Refining a minibinder against the ParE protein of Bosea

The surface covered by this binder ran from a largely hydrophobic patch on two helices, across a loop and neighbouring strands, to a tail rich in charged residues. It belonged to the plasmid stabilization system protein ParE from an unclassified Bosea.

Target sequence: MKVHWSSRALAEIDTIFAFVAAADRALAERLTFEIEARAAKMAEYPEMGRPGRVDGTREFVVTGTPYIIPYRVRDGRVEILAALHASREWPDHL

Starting binder sequence: SRKERIEKLKAVFRKDILKRAEEYRRKYKEEGNDEALDYINWIAEETLDGVDEFFGKALAELQ

A model of the two together, with the target as the first chain:
Amino acid sequence: MKVHWSSRALAEIDTIFAFVAAADRALAERLTFEIEARAAKMAEYPEMGRPGRVDGTREFVVTGTPYIIPYRVRDGRVEILAALHASREWPDHL
Amino acid sequence: SRKERIEKLKAVFRKDILKRAEEYRRKYKEEGNDEALDYINWIAEETLDGVDEFFGKALAELQ
């Protein structure tokens, strides 16, 4: 199933990269690669996520990282709605 | 050193996750929202485990 990254999710990935890269660029590259790779893998099995906090969404934790990916399946594709660090303010809507 | 920078970043992630989780726990406890409390506790546990795994692998590779 194809993956669509919302503009919000892409901006959050950039923020994740910048924050981690300030300490170690190679680590930032590794983390963002894992997030993207897990999202692509999840799109093969979109039922893996649990029902999300927002109605109509599902969520998965990126295994081995502190990041959570809210998503939904819509129009035959997986829509990645955000990429949330658990320490950040959790949005009331997506 | 690189090790020290990575350890400091790990500590920041852990501290921020714990702080945010406690803020939401207090909010949902006051609201009587047990489902949100269960969700926050699960998220905090899973993401702390994720931090420890990700940074643990990164630190082991420096040796």
């Amino acid at each position: 199933m194809k993956v669509h990254w919302s503009s919000r999710a892409l901006a959050e990935i950039d923020t994740i990269f910048a924050f981690v890269a300030a300490a170690d660029r190679a680590l930032a590259e590794r983390l963002t690669f894992e997030i993207e790779a897990r999202a692509a893998k999840m799109a093969e099995y979109p039922e893996m996520g649990r029902p999300g906090r927002v109605d109509g969404t599902r969520e998965f934790v990126v295994t081995g990282t502190p990041y959570i990916i809210p998503y939904r399946v819509r129009d035959g594709r997986v829509e990645i709605l955000a990429a949330l660090h658990a320490s950040r303010e959790w949005p009331d809507h997506l | 050193s690189r090790k020290e920078r990575i350890e400091k970043l790990k500590a920041v992630f852990r501290k921020d996750i714990l702080k945010r989780a406690e803020e939401y726990r207090r909010k949902y406890k006051e609201e009587g929202n047990d489902e949100a409390l269960d969700y926050i506790n699960w998220i905090a546990e899973e993401t702390l485990d994720g931090v420890d795994e990700f940074f643990g692998k990164a630190l082991a590779e420096l040796q």

The 63-residue binder used two helices. On the first, Leu9 and Phe13 lay against target Phe19, Arg2 paired with target Asp24, and Ile17, Arg20 and Tyr24 followed the target's tail. On the second, Tyr39, Trp42 and Ile43 covered the target's strands, while Phe54 rested on target Leu27 and Leu31.

All structures and binding effects here were computed, and confirming them would take experiments. Each design added mutations to the best binder so far, called the working design, and was compared with it.

1. Mutating leucine 9 to methionine and phenylalanine 54 to tyrosine greatly reduced predicted binding. Leu9 had touched target Phe19 and Val20, and Phe54 had covered target Leu27, Arg30 and Leu31. The variant could not be placed reliably. An added hydroxyl may have suited the leucine patch poorly, but either mutation could have been responsible.

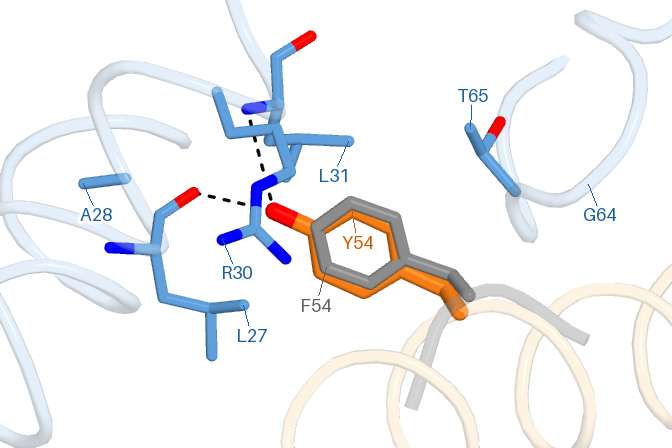
Phenylalanine 54 to tyrosine near target Leu27, Arg30 and Leu31, with the old side chain gray, the new one orange and target residues blue. These views use one predicted model apiece and draw its polar contacts as dashes; only those that persist from model to model count as bonds in the text.

2. With arginine 20 changed to glutamate and alanine 36 to glycine, predicted binding was essentially unchanged. Arg20 had lain along target Ser87, Arg88 and Glu89, hydrogen bonding to the serine's backbone, whereas Glu20 touched target Ala86. Position 36 made no lasting contact either way. Tolerance of a charge reversal suggested that the arginine's contacts were dispensable. The starting binder remained the working design.

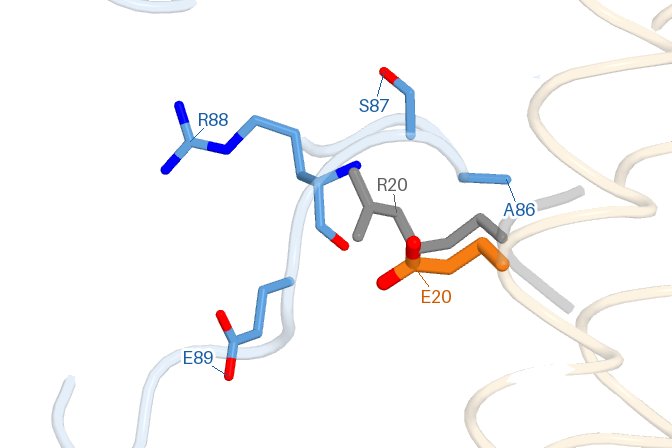
Arginine 20 to glutamate beside target Ala86, Ser87, Arg88 and Glu89.

3. The design combining arginine 5 to alanine with isoleucine 17 to phenylalanine scored far below the working design. Arg5 had hydrogen bonded to the backbone of target Ala23, and Ile17 had fitted against target His85, Ala86 and Ser87. No dependable complex emerged, but alanine cannot make that side-chain bond, and a rigid ring may have crowded the tail.

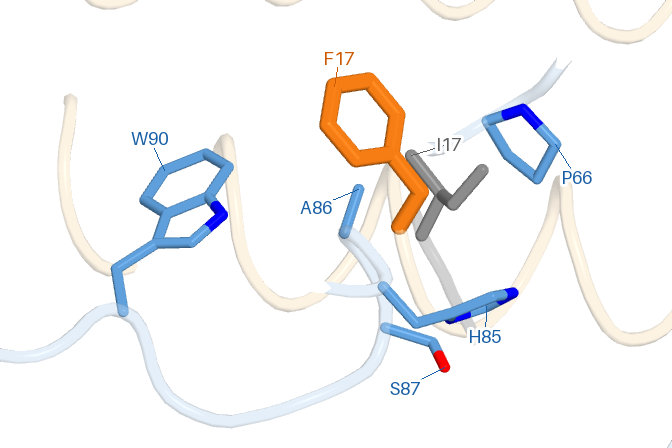
Isoleucine 17 to phenylalanine near target His85, Ala86 and Ser87.

4. Changing arginine 2 to lysine and glutamate 53 to tyrosine was predicted to weaken binding. Lys2 kept the salt bridge to target Asp24 but lost the accompanying packing, while Tyr53 touched target Gly64 as the glutamate had. Binder Ile6 also lost contact with target Asp24 and Leu27, suggesting that the start of the first helix sat less snugly.

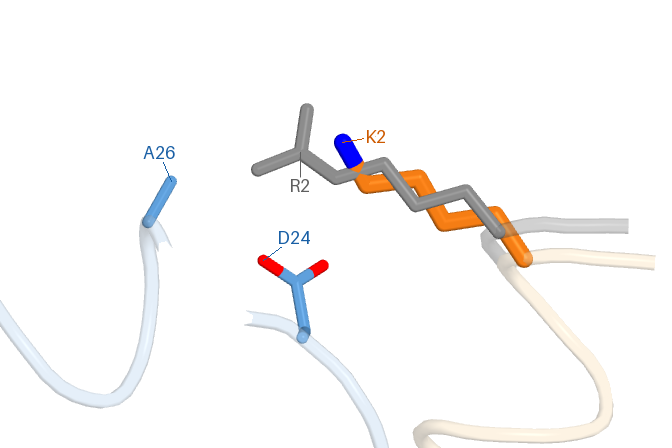
Arginine 2 to lysine beside target Asp24 and Ala26.

5. Arginine 5 to leucine, together with isoleucine 6 to valine, was inferior by the score. The original residues had bonded to the backbone of target Ala23 and leaned on target Asp24 and Leu27, respectively. Losing a hydrogen bond donor and shortening its neighbour may have loosened this end, although the variant's placement was too uncertain to tell.

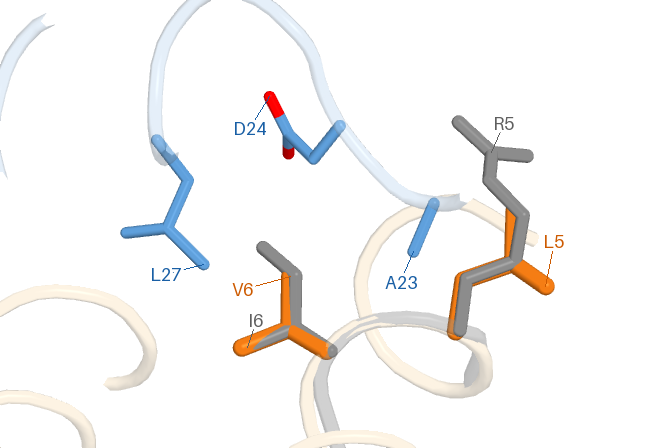
Arginine 5 to leucine and isoleucine 6 to valine near target Ala23, Asp24 and Leu27.

6. Mutating glutamate 46 to asparagine and threonine 47 to arginine improved predicted binding. Asn46 preserved the contact with target Val61. Arg47 still lay on target Pro66 and Ile68, but exchanged target Ala86 for Trp90 and hydrogen bonded to the proline's backbone. Arginine offers both a long stem for packing and a tip that donates hydrogen bonds, which may have helped here. Binder Trp42 also gained target Ile68, and binder Ala58 reached target Leu27. Both mutations entered the working design.

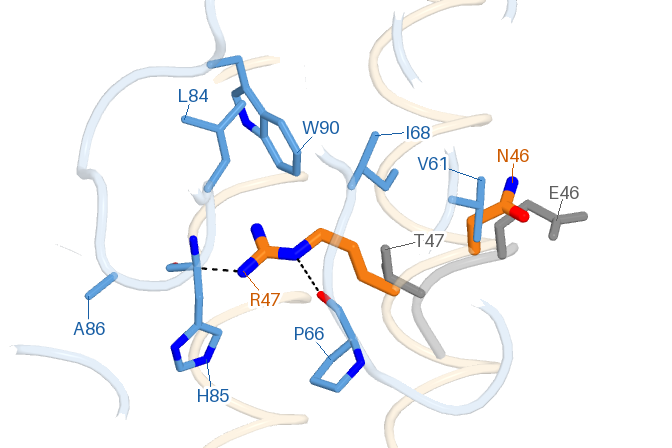
Glutamate 46 to asparagine and threonine 47 to arginine among target Val61, Pro66, Ile68 and Trp90.

7. Tyrosine 24 to lysine and isoleucine 43 to leucine were together expected to reduce affinity. Lys24 formed a salt bridge with target Asp92, but gave up the tyrosine's contact with target Glu89 and its bond to the backbone of target Trp90. Leu43 kept target Ile68 and Trp90, while binder Asn46 and Ala58 lost packing contacts. The new charge pair apparently did not offset these losses.

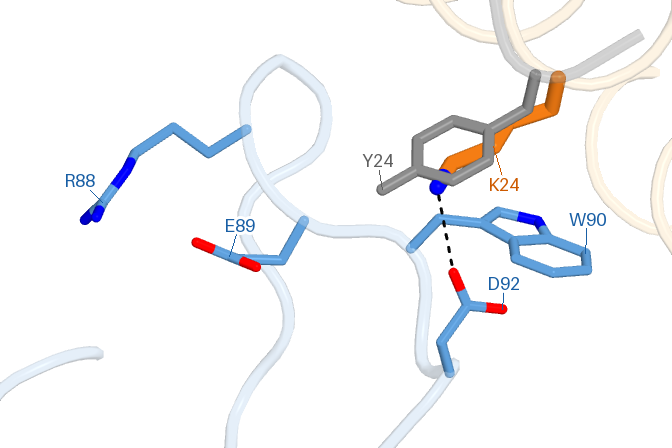
Tyrosine 24 to lysine beside target Glu89, Trp90 and Asp92.

8. After lysine 27 was changed to histidine and tryptophan 42 to phenylalanine, predicted binding was reduced. Lys27 had only grazed target Asp92, and His27 found no regular partner. Trp42 had spanned target Arg50, Val61 and Ile68, but the smaller ring reached only the arginine. Poorer coverage of the hydrophobic strand residues seemed the likelier cause.

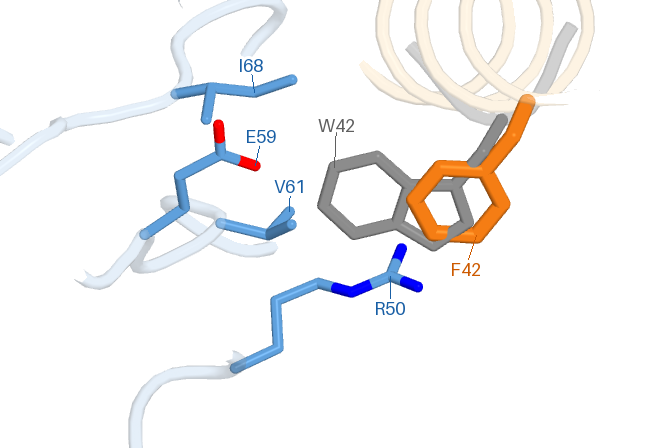
Tryptophan 42 to phenylalanine near target Arg50, Val61 and Ile68.

9. The design with tyrosine 24 to phenylalanine and arginine 47 to phenylalanine scored below the working design. Phe47 added contacts with target Tyr67, Leu84, His85 and Ala86, and Phe24 stayed on target Trp90. However, the hydrogen bonds to the backbones of target Pro66 and Trp90 disappeared, and binder Phe13 left that proline. Broader packing may have been a poor exchange for these interactions.

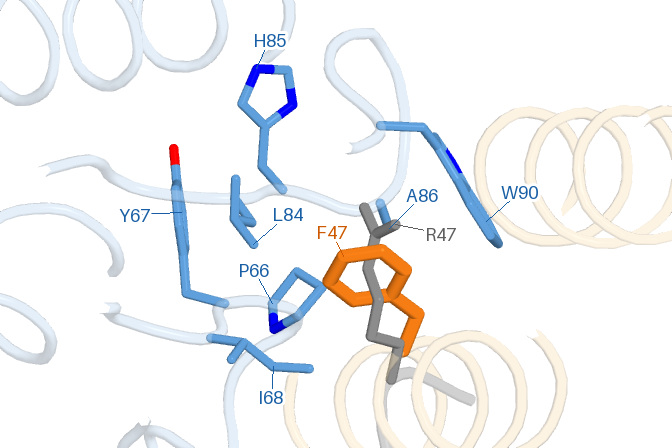
Arginine 47 to phenylalanine among target Pro66, Tyr67, Ile68 and Trp90.

10. Changing arginine 20 to tyrosine and glycine 50 to isoleucine was predicted to weaken binding sharply. Arg20 had rested on target Glu89 and Trp90, while Gly50 had skimmed target Gly64, Thr65 and Pro66. The variant had no trustworthy binding mode. Glycine lets a helix approach a surface closely, so a branched side chain may have obstructed that loop.

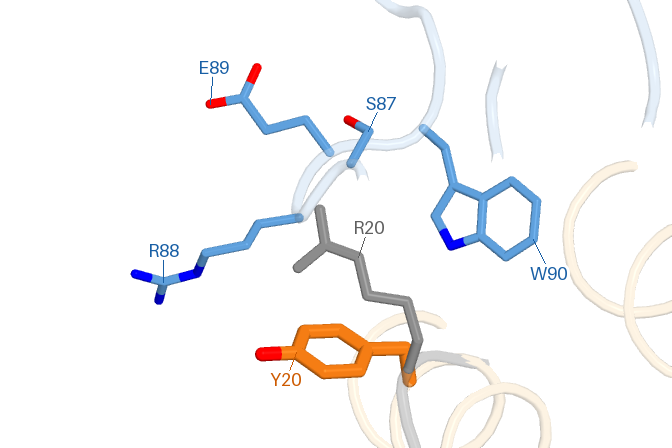
Arginine 20 to tyrosine, overlaid on the earlier design's pose, near target Glu89 and Trp90.

11. Arginine 2 to lysine, paired with tyrosine 39 to lysine, was far inferior by the score. Arg2 had formed its salt bridge with target Asp24. Tyr39 had touched target Arg53, Glu59 and Pro91 and hydrogen bonded to the glutamate. Lysine probably could not reproduce that combination of ring and hydroxyl, though no reliable structure was available to show it.

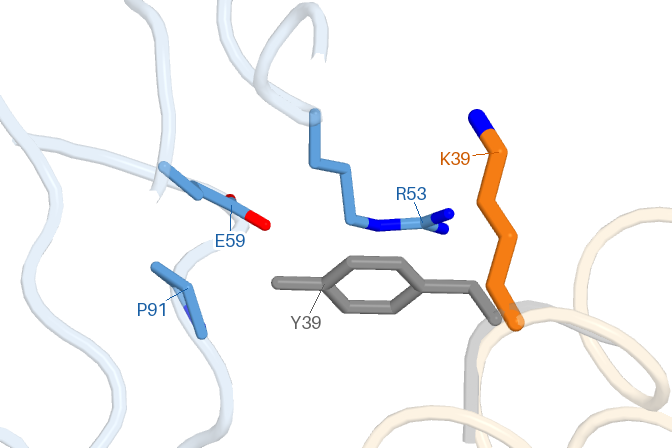
Tyrosine 39 to lysine, overlaid on the earlier design's pose, near target Arg53, Glu59 and Pro91.

12. Phenylalanine 13 to tyrosine and phenylalanine 54 to methionine were together expected to enhance affinity. Tyr13 kept target Phe19 and Pro66, left target Val20, and reached target Ala86 and Tyr67, hydrogen bonding to the latter. Met54 stayed on target Leu27, Leu31 and Thr65, traded target Arg30 for Pro66, and made a backbone-to-backbone hydrogen bond with target Gly64. The pair seemed to add polar bonds while preserving hydrophobic cover, and both were carried forward.

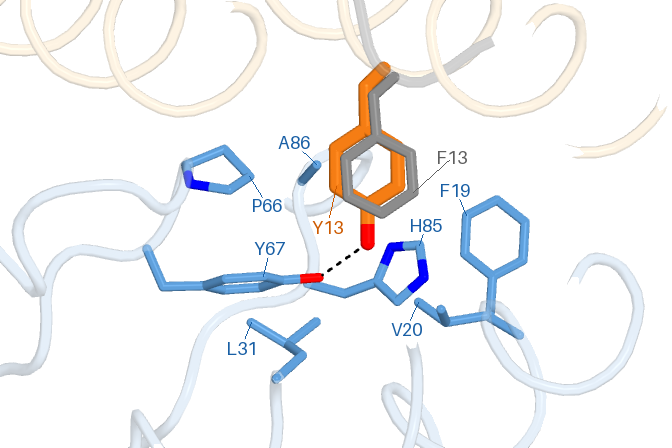
Phenylalanine 13 to tyrosine among target Phe19, Pro66, Tyr67 and Ala86.

13. Mutating arginine 2 to lysine and tyrosine 24 to serine reduced predicted binding. Lys2 retained both packing and the salt bridge with target Asp24. Ser24 hydrogen bonded to target Glu89, but neither it nor binder Arg20 now covered target Trp90. Losing that cover may have outweighed gains elsewhere, including a contact from binder Tyr39 to the same tryptophan.

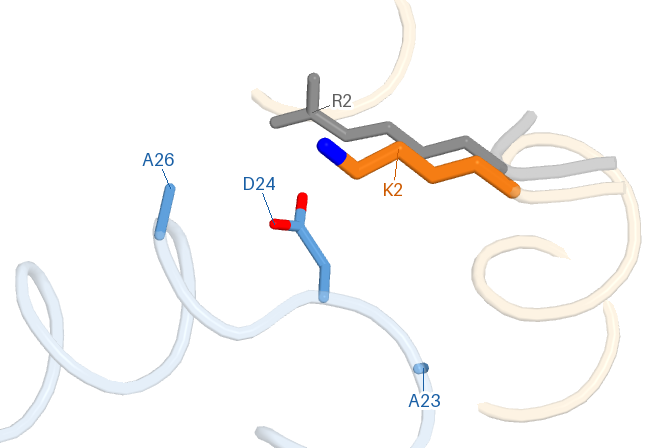
Arginine 2 to lysine near target Ala23, Asp24 and Ala26.

14. The design combining isoleucine 43 to valine with glutamate 45 to lysine scored above the working design and replaced it. Val43 touched target Ile68 and Trp90 just as isoleucine had, and position 45 had no persistent target contact before or after. The contacts did not explain the gain.

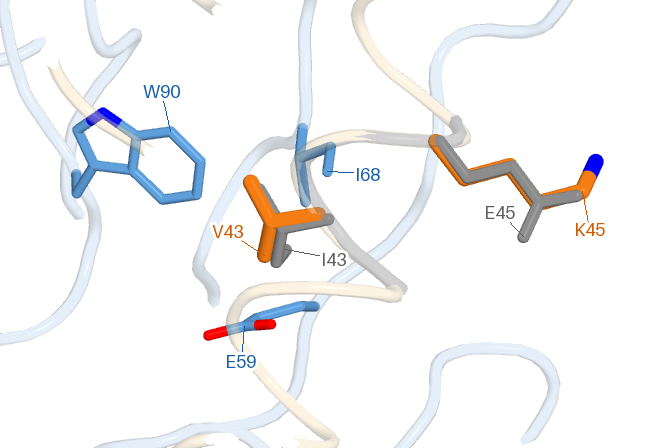
Isoleucine 43 to valine and glutamate 45 to lysine, with target Glu59, Ile68 and Trp90.

15. With tyrosine 39 changed to histidine and glycine 50 to serine, predicted binding was greatly reduced. The complex could not be modelled with confidence. Histidine may have been too short to replace the tyrosine's bond to target Glu59, or even serine may have crowded the target loop from Gly64 to Pro66.

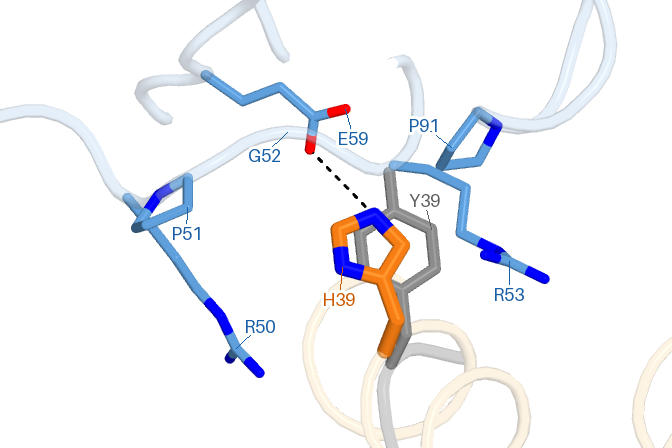
Tyrosine 39 to histidine near target Arg53, Glu59 and Pro91.

16. Arginine 20 to lysine and methionine 54 to phenylalanine left predicted binding about the same, and neither was kept. Lys20 lay against target Ser87 and Arg88, giving up target Trp90 and a bond to the backbone of target Arg88. Phe54 held target Leu27, Leu31 and the Gly64 backbone bond. This hinted that binder Tyr13 had mattered more than Met54 in design 12, though it was never tested alone.

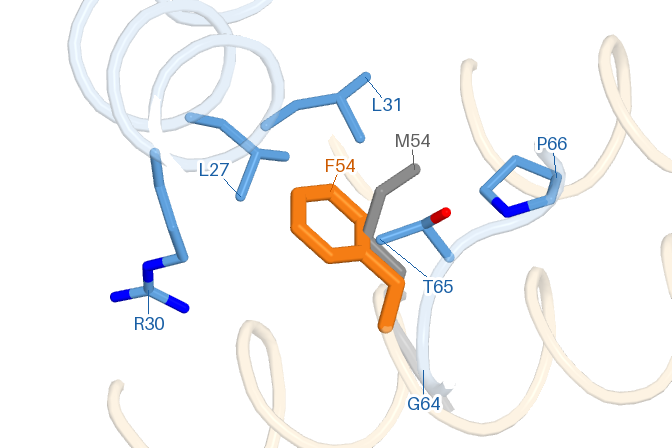
Methionine 54 to phenylalanine beside target Leu27, Arg30, Leu31 and Gly64.

17. Changing tyrosine 24 to leucine and valine 43 to methionine was expected to reduce affinity severely. Both original residues had touched target Trp90, with Tyr24 also meeting target Asp92 and Val43 target Ile68. The new arrangement was uncertain, but reshaping two neighbours of the tryptophan may have spoiled its fit.

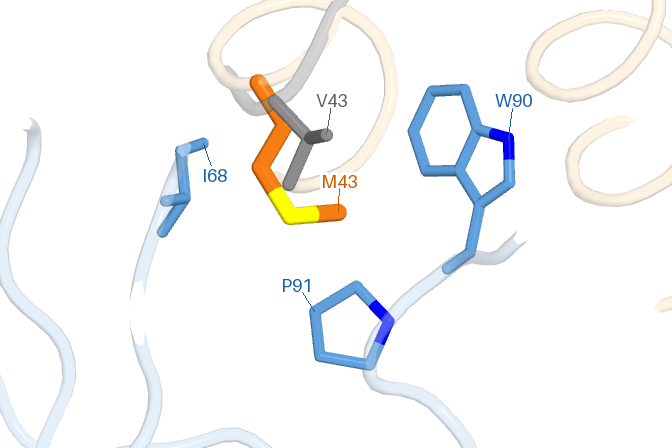
Valine 43 to methionine, overlaid on the earlier design's pose, near target Ile68, Trp90 and Pro91.

18. Isoleucine 6 to threonine, together with leucine 9 to valine, scored far below the working design. Ile6 had leaned on target Asp24, and Leu9 on target Phe19, Val20 and Ala23. No convincing placement was found. Smaller side chains, one of them polar, probably covered this mostly hydrophobic patch less well.

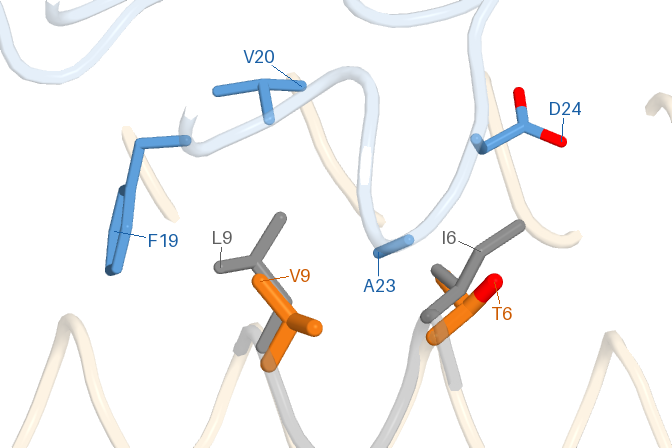
Isoleucine 6 to threonine and leucine 9 to valine, overlaid on the earlier design's pose, near target Phe19, Val20, Ala23 and Asp24.

The best binder overall was design 14, which scored far above the start and had a confidently predicted interface. It carried Tyr13, Val43, Lys45, Asn46, Arg47 and Met54.

Final binder sequence: SRKERIEKLKAVYRKDILKRAEEYRRKYKEEGNDEALDYINWVAKNRLDGVDEMFGKALAELQ

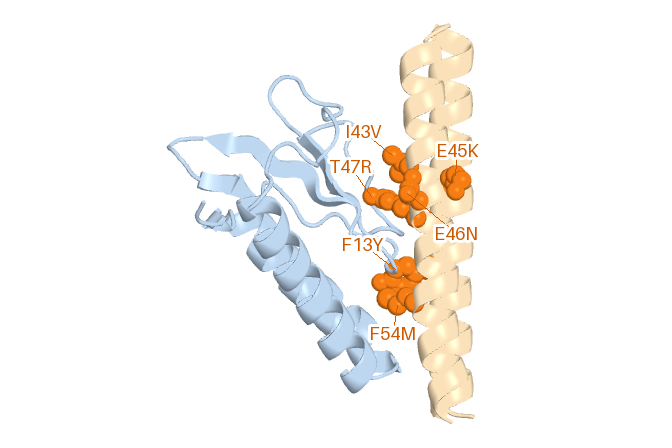
The final complex, with the target pale blue, the binder pale orange and side chains that differ from the start as orange spheres.

Because mutations came in pairs, the preferences of single positions remained inferences. On the target's helices, the predictions favored hydrophobic cover from binder Ile6, Leu9 and either methionine or phenylalanine at 54, with Arg2 and Arg5 making polar bonds at the edge. On the strands, they favored the broad ring of binder Trp42 and a compact Val43, the latter alongside Lys45.

They also favored side chains that could both pack and hydrogen bond: binder Tyr13 against target Tyr67, binder Tyr39 against target Glu59, and binder Arg47, which arrived with Asn46 and finally bonded to the backbones of target Ala86 and Glu89. In the tail, they favored enclosing target Trp90, and every design that replaced binder Tyr24 scored lower. Binder position 20 was more tolerant, accepting glutamate or lysine. The changes to avoid, by these predictions, were shrinking the binder's hydrophobic residues at 6, 9 and 42, replacing its tyrosines at 24 and 39, and adding a side chain at Gly50, where it passed close to the target's loop.